# Designing a minibinder for RSC6

The target is chromatin remodeling complex protein RSC6 from Alphaproteobacteria, possibly a single domain of it.

Target sequence: MAQNEGPGAGEENDGLHRPLNLSEELSEVVGDGPMGRADVVSGLWDYIKKNDLQDGQEIKADDKLKAVFGKERFTMFEMNEILSDHLQEAD

Starting binder: MTYREEFRRAAERLADAAEADDDRRVRRYVRRAIRALRRAADEEGSEDLASRSLGTVLSFGRMYEENPAARRLIRLLERFVRNGGPYAVLDLD

The two are predicted to dock like this:
């Protein structure tokens, strides 16, 4: 997979592409990891758009998103804050 | 903290500008949001903090992807993320 180099790092080694292990609940939404945070966020939005869960600047959680985020409605800011609890470095 | 609040406020203004189809304001507030992320990364020294904040920027691009002004800026955000995020040399002016 071809990627551009970043400053101060080797090839393909930035925080958004570093592979992460996903919680079981998150994997039900975006698929099994490991995957980078950018891929997780993209998968979440694919799911949100496919299921018509966006309401303006808020997301309406279905049962699967409720299992991940613990809330019936949340903003994209809350989504990305809570998401970190479901991601762990693949170390 | 303070830079996270600056990022949030810039993102709110960005959402307003995207709804108004105001391309110049969208570009202005993308620049401000990215500068706030760079300051947060520099001050805290945490790549993981910067990565979480970039996740929020990517979410904005997806949330408003059907808006013409936001679509144009999605490519800039993708370049920014692919080039190392807050540490990338990126000219948005």
């Amino acid at each position: 997979m071809a990627q551009n180099e970043g400053p101060g790092a080797g090839e393909e080694n930035d925080g958004l592409h570093r592979p992460l292990n996903l919680s079981e609940e998150l994997s039900e939404v975006v698929g099994d990891g490991p995957m980078g945070r950018a891929d997780v966020v993209s998968g979440l939005w694919d799911y949100i758009k496919k299921n018509d869960l966006q309401d303006g600047q808020e997301i309406k959680a279905d049962d699967k998103l409720k299992a991940v985020f613990g809330k019936e409605r949340f903003t994209m800011f809350e989504m990305n804050e809570i998401l970190s609890d479901h991601l762990q470095e693949a170390d | 903290m303070t830079y996270r609040e600056e990022f949030r406020r810039a993102a709110e203004r960005l959402a307003d500008a995207a709804e108004a189809d105001d391309d110049r304001r969208v570009r202005r507030y993308v620049r401000r949001a990215i500068r706030a992320l760079r300051r947060a990364a520099d001050e805290e020294g945490s790549e993981d903090l910067a990565s979480r904040s970039l996740g929020t920027v990517l979410s904005f691009g997806r949330m408003y992807e059907e808006n013409p002004a936001a679509r144009r800026l999605i490519r800039l955000l993708e370049r920014f993320v692919r080039n190392g995020g807050p540490y990338a040399v990126l000219d948005l002016d």

All structures and binding effects here are computed, not measured, and may be mistaken.

## The rim and the helix 3 face

Q: Binder E19 (helix 1) grazes target Q57, and loop residue E65 grazes target K49. Is the binder improved by E to S at position 19 with E to G at position 65?

A: It appears not; predicted binding worsens greatly, and the starting design remains the incumbent. No reliable pose emerges, and such faint original contacts do not explain the loss.

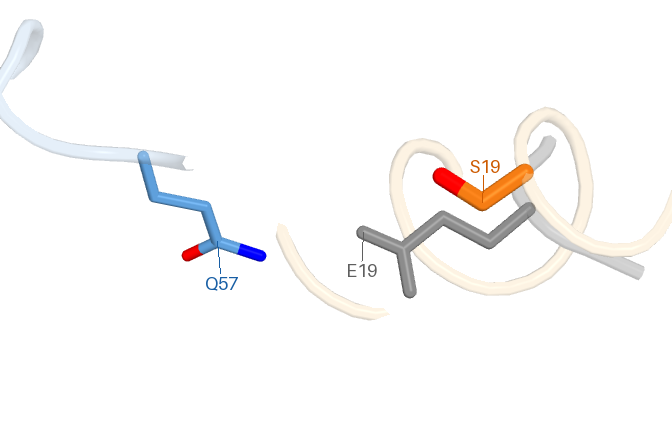
E to S at position 19 near target Q57, with the old side chain gray, the new one orange and target residues blue. In every panel, a dashed line is a polar contact in that particular model; a bond that most other predictions lack is treated as absent in the text.

Q: Binder S59 (helix 3) hydrogen-bonds to target W45 and N80 and rests against W45 and M76. Is the variant with S to D at position 59 worse than the incumbent?

A: Yes, it is predicted to bind worse and is dropped. Its placement is uncertain; a charge probably suits this snug, partly hydrophobic site poorly.

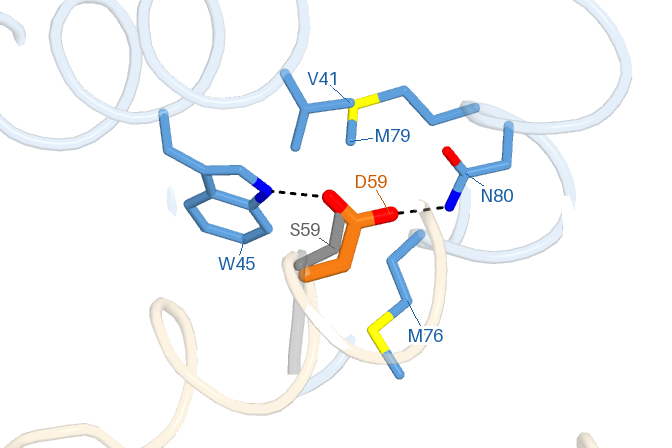
S to D at position 59, with target W45, M76 and N80.

Q: Binder E65 brushes target K49, while R82 (helix 4) brushes target D14 and H17. Does E to Q at position 65 with R to Y at position 82 cost any binding?

A: Yes, modelled binding weakens, so the incumbent stays. Y82 lies against target H17, but Q65 has no lasting contact. Losing either charge could be responsible.

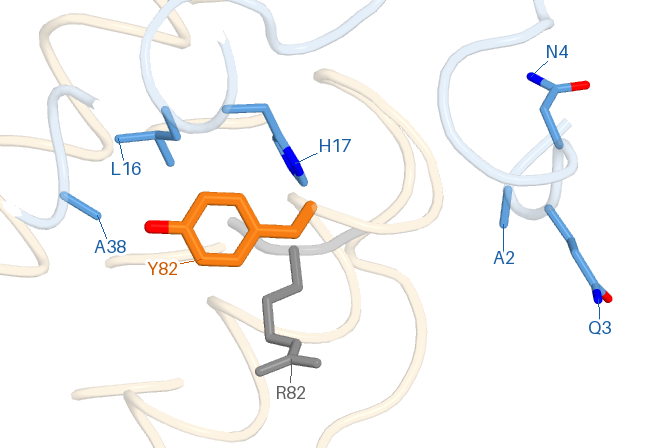
R to Y at position 82, with target L16 and H17.

## Around target F77 and W45

Q: Binder E12 (helix 1) and L37 (helix 2) make no stable target contact. How does E to L at position 12 with L to A at position 37 compare with the incumbent?

A: It is predicted to bind far more tightly and becomes the incumbent. L12 joins the binder side chains around target F77, while A37 stays off the interface. Binder D48 and R52 also gain contacts around target N80, E81 and S84. Better burial of F77 is a plausible cause, though neither mutation is tested alone.

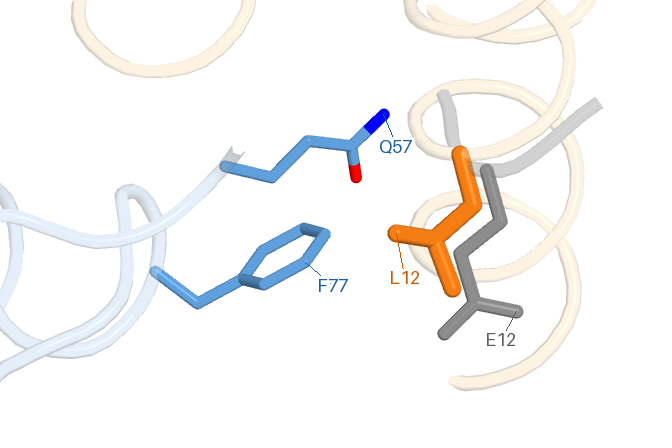
E to L at position 12, with target Q57 and F77.

Q: Binder R62 (helix 3) hydrogen-bonds to target S42, leans on W45 and forms a salt bridge with D46. Is the binder improved by R to N at position 62?

A: It appears not; predicted binding is about the same, and R62 stays. N62 still meets W45, and its backbone bonds to target K49. The pose shifts, adding contacts with target L16 and A38 that may offset the lost polar bonds.

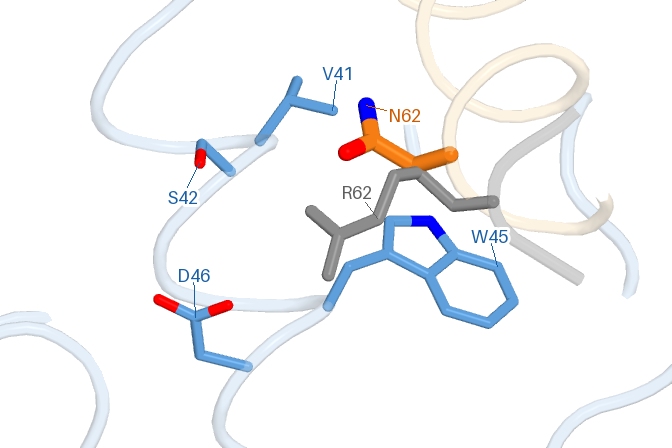
R to N at position 62, with target S42, W45 and D46.

Q: On binder helix 3, T56 sits against target M76 and F77, and Y64 hydrogen-bonds to target Q57. Is the variant with T to I at position 56 and Y to Q at position 64 worse?

A: Yes, far worse in the prediction, and it is discarded. I56 keeps its neighbours and adds target N80, but Q64 loses hold of Q57, and binder D48 loses its bond to target S84. Crowding at 56 or the missing aromatic ring might be the cause.

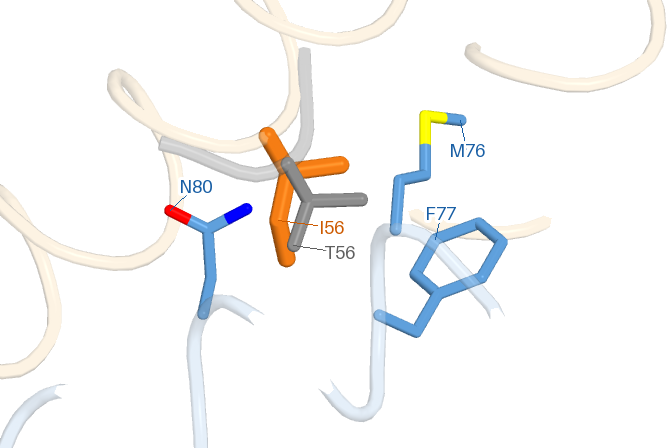
T to I at position 56, with target M76, F77 and N80.

Q: Binder R8 (helix 1) lies against target F77, and loop residue P86 skims target L16. Does R to D at position 8 with P to F at position 86 cost any binding?

A: Yes, predicted binding falls, so neither is kept. D8 still touches F77, F86 finds no regular partner, and the salt bridge from binder R52 to target E81 disappears. Short, charged aspartate may cover an aromatic ring less well than arginine's long chain.

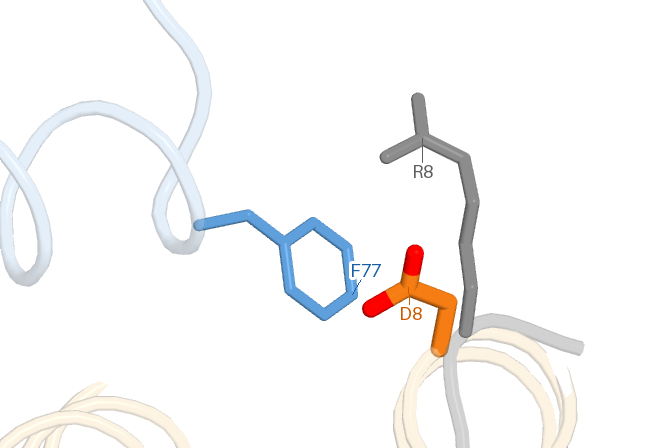
R to D at position 8, with target F77.

Q: Binder A11 (helix 1) touches target F77. M63 (helix 3) nestles among target W45, Q54, Q57 and M76, its backbone bonding to K49 and Q54. How does A to V at position 11 with M to H at position 63 compare?

A: It is expected to bind far more weakly, and the incumbent stands. V11 still meets F77. H63 hydrogen-bonds to Q54 but loses Q57 and the backbone bonds. A rigid ring may fit worse than flexible methionine, or valine may crowd F77.

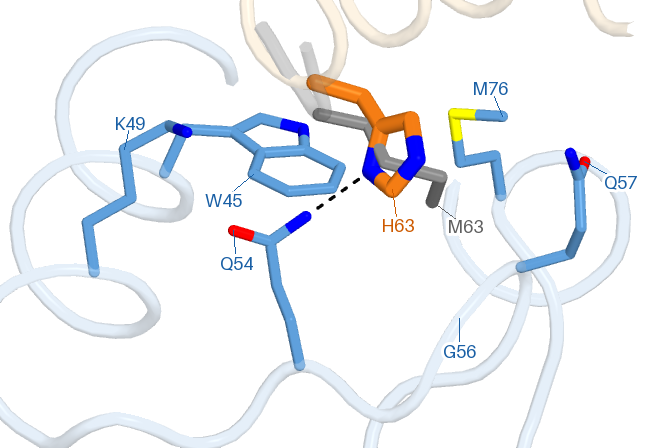
M to H at position 63, with target W45, Q54, Q57 and M76.

## Along helix 3 and across to helix 1

Q: Binder R52 (helix 3) lies along target N80 and E81, forming a salt bridge with E81. Is the binder improved by R to K at position 52?

A: It appears not; computed binding is far worse, and arginine stays. K52 keeps those contacts, so they do not explain the drop. Binder L12 leaves target F77 and G55 loses its backbone bond to N80, suggesting that arginine helps seat the binder.

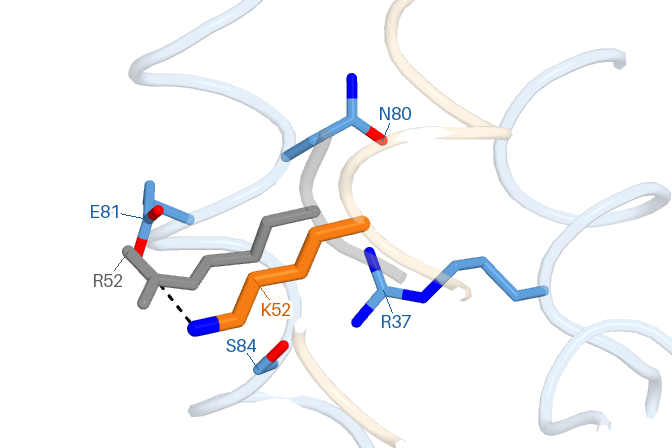
R to K at position 52, with target N80, E81 and S84.

Q: On binder helix 3, L58 contacts target V41, while R62 engages target S42, W45 and D46. Is the variant with L to I at position 58 and R to A at position 62 worse?

A: Yes, it is predicted to be far worse and is set aside, with no dependable pose. Since asparagine is tolerated at 62, the lost salt bridge alone is an unlikely explanation. Alanine may be too small to cover W45, or isoleucine's branching may fit badly.

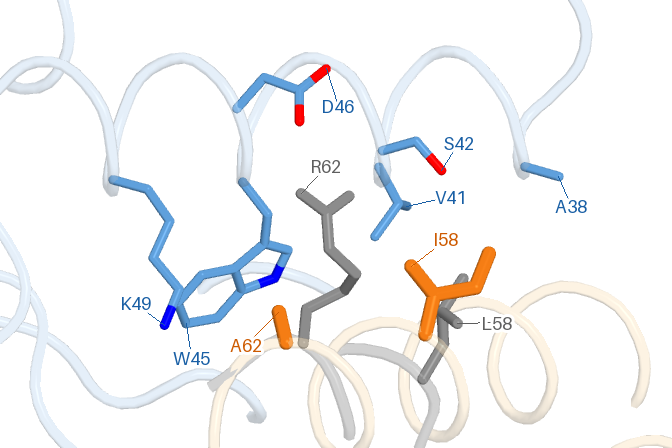
L to I at position 58 and R to A at position 62, with target V41, S42, W45 and D46.

Q: Binder F7 and L12 (helix 1) both press on target F77. Does F to V at position 7 with L to D at position 12 cost any binding?

A: Yes, the predicted loss is large, and both are rejected. V7 no longer holds the target and D12 only grazes F77, probably stripping that ring of hydrophobic cover.

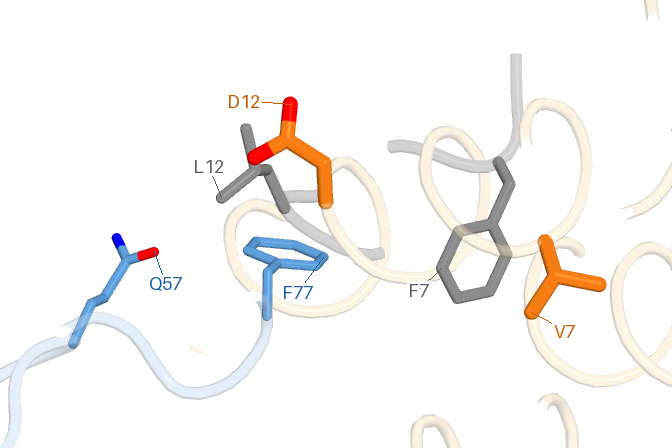
F to V at position 7 and L to D at position 12, with target F77.

Q: Binder F7 sets its ring against target F77. How does F to M at position 7 alone compare with the incumbent?

A: Modelled binding is far weaker, so F7 stays. M7 reaches F77, but binder L12 loses it. The aromatic ring seems to organize this cluster in a way that hydrophobicity alone cannot.

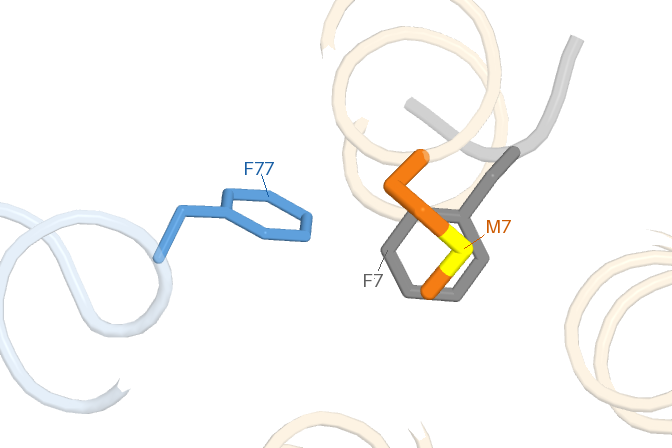
F to M at position 7, with target F77.

## Helix 3 and its adjoining loop

Q: Binder A50 (helix 3) has no persistent target contact, and loop residue E65 rests on target K49. Is the binder improved by A to F at position 50 with E to D at position 65?

A: It appears so; predicted binding improves, making this the incumbent. D65 forms a salt bridge with K49, and binder S51 and L54 gain contacts at target G15 and L16. The shorter acid may position its charge better, although F50, still off the interface, could act indirectly.

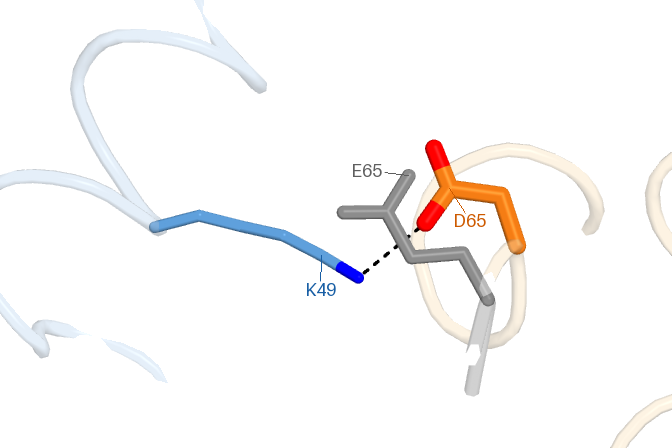
E to D at position 65, with target K49.

Q: Binder F60 (helix 3) contacts target M76 and F77. Is the variant with F to A at position 60 worse than the incumbent?

A: No, it is predicted to be better and takes over. A60 touches only M76. Binder D16 gains a hydrogen bond to target Q57 and S59 regains one to W45, although D65 loses its salt bridge. Removing bulk may let the helices settle more comfortably.

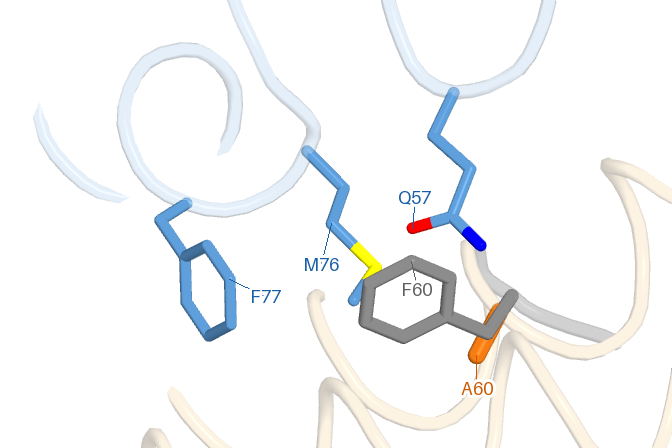
F to A at position 60, with target Q57, M76 and F77.

Q: Binder G55 (helix 3) hydrogen-bonds through its backbone to target N80. Does G to F at position 55 cost any binding?

A: Yes, computed binding declines, and glycine is retained. F55 reaches target L16, R37, A38 and V41, but the N80 bond goes, as do links from binder D48 to R37 and S51 to G15. The ring probably props the helix away from the target.

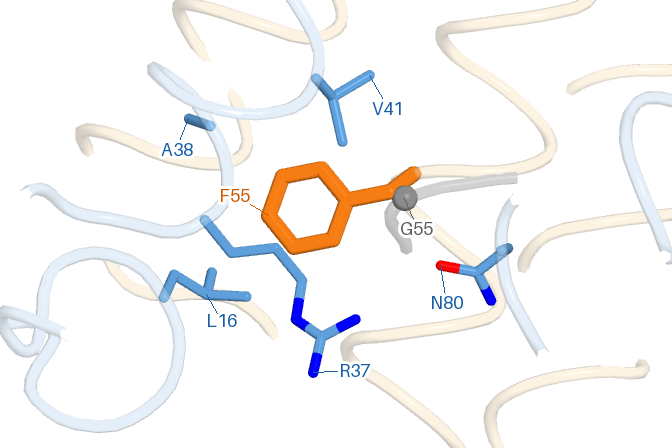
G to F at position 55, with target L16, R37, A38, V41 and N80.

Q: Binder L58 sits against target A38 and V41, while R62 engages target S42, W45 and D46. How does L to F at position 58 with R to M at position 62 compare?

A: It is predicted to bind more weakly, so the incumbent holds. F58 extends to S42. M62 touches S42 and W45 without arginine's polar bonds, and binder D48 and S51 lose target R37. Given the tolerance for N62, bulk at 58 is a reasonable but unproven suspect.

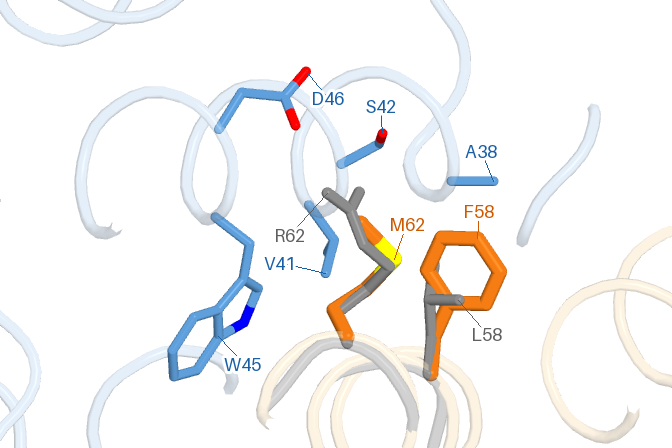
L to F at position 58 and R to M at position 62, with target A38, V41, S42, W45 and D46.

## What the target wants

The best design overall carries E to L at position 12, L to A at position 37, A to F at position 50, F to A at position 60 and E to D at position 65. Its interface is confidently modelled, and it is predicted to bind far better than the start.

Final binder: MTYREEFRRAALRLADAAEADDDRRVRRYVRRAIRAARRAADEEGSEDLFSRSLGTVLSAGRMYDENPAARRLIRLLERFVRNGGPYAVLDLD

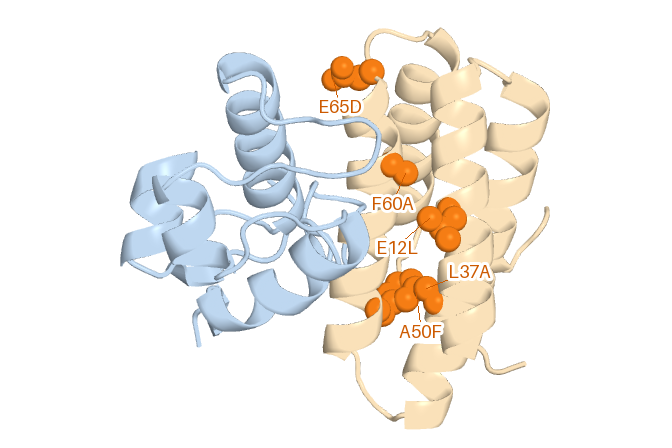
The final complex, with the target pale blue, the binder pale orange and the changed side chains as orange spheres.

The predictions favor enclosing target F77 with binder F7, R8, A11, L12 and T56, with an aromatic ring at 7 and probably a hydrophobic side chain at 12. Along helix 3 they favor small residues: G55 against target N80, S59 between W45 and N80, and A60 beside M76. Binder L58 covers target A38 and V41, and M63 fits against W45 and M76, though neither is varied alone.

Among polar positions, the predictions favor arginine over lysine at 52, beside target E81, and accept arginine or asparagine at 62, over W45. Acidic residues appear to suit target K49, whose final salt bridge is with binder E66. They disfavor bulk at 55 or 60, aspartate at 59 and, less certainly, short acidic side chains against F77.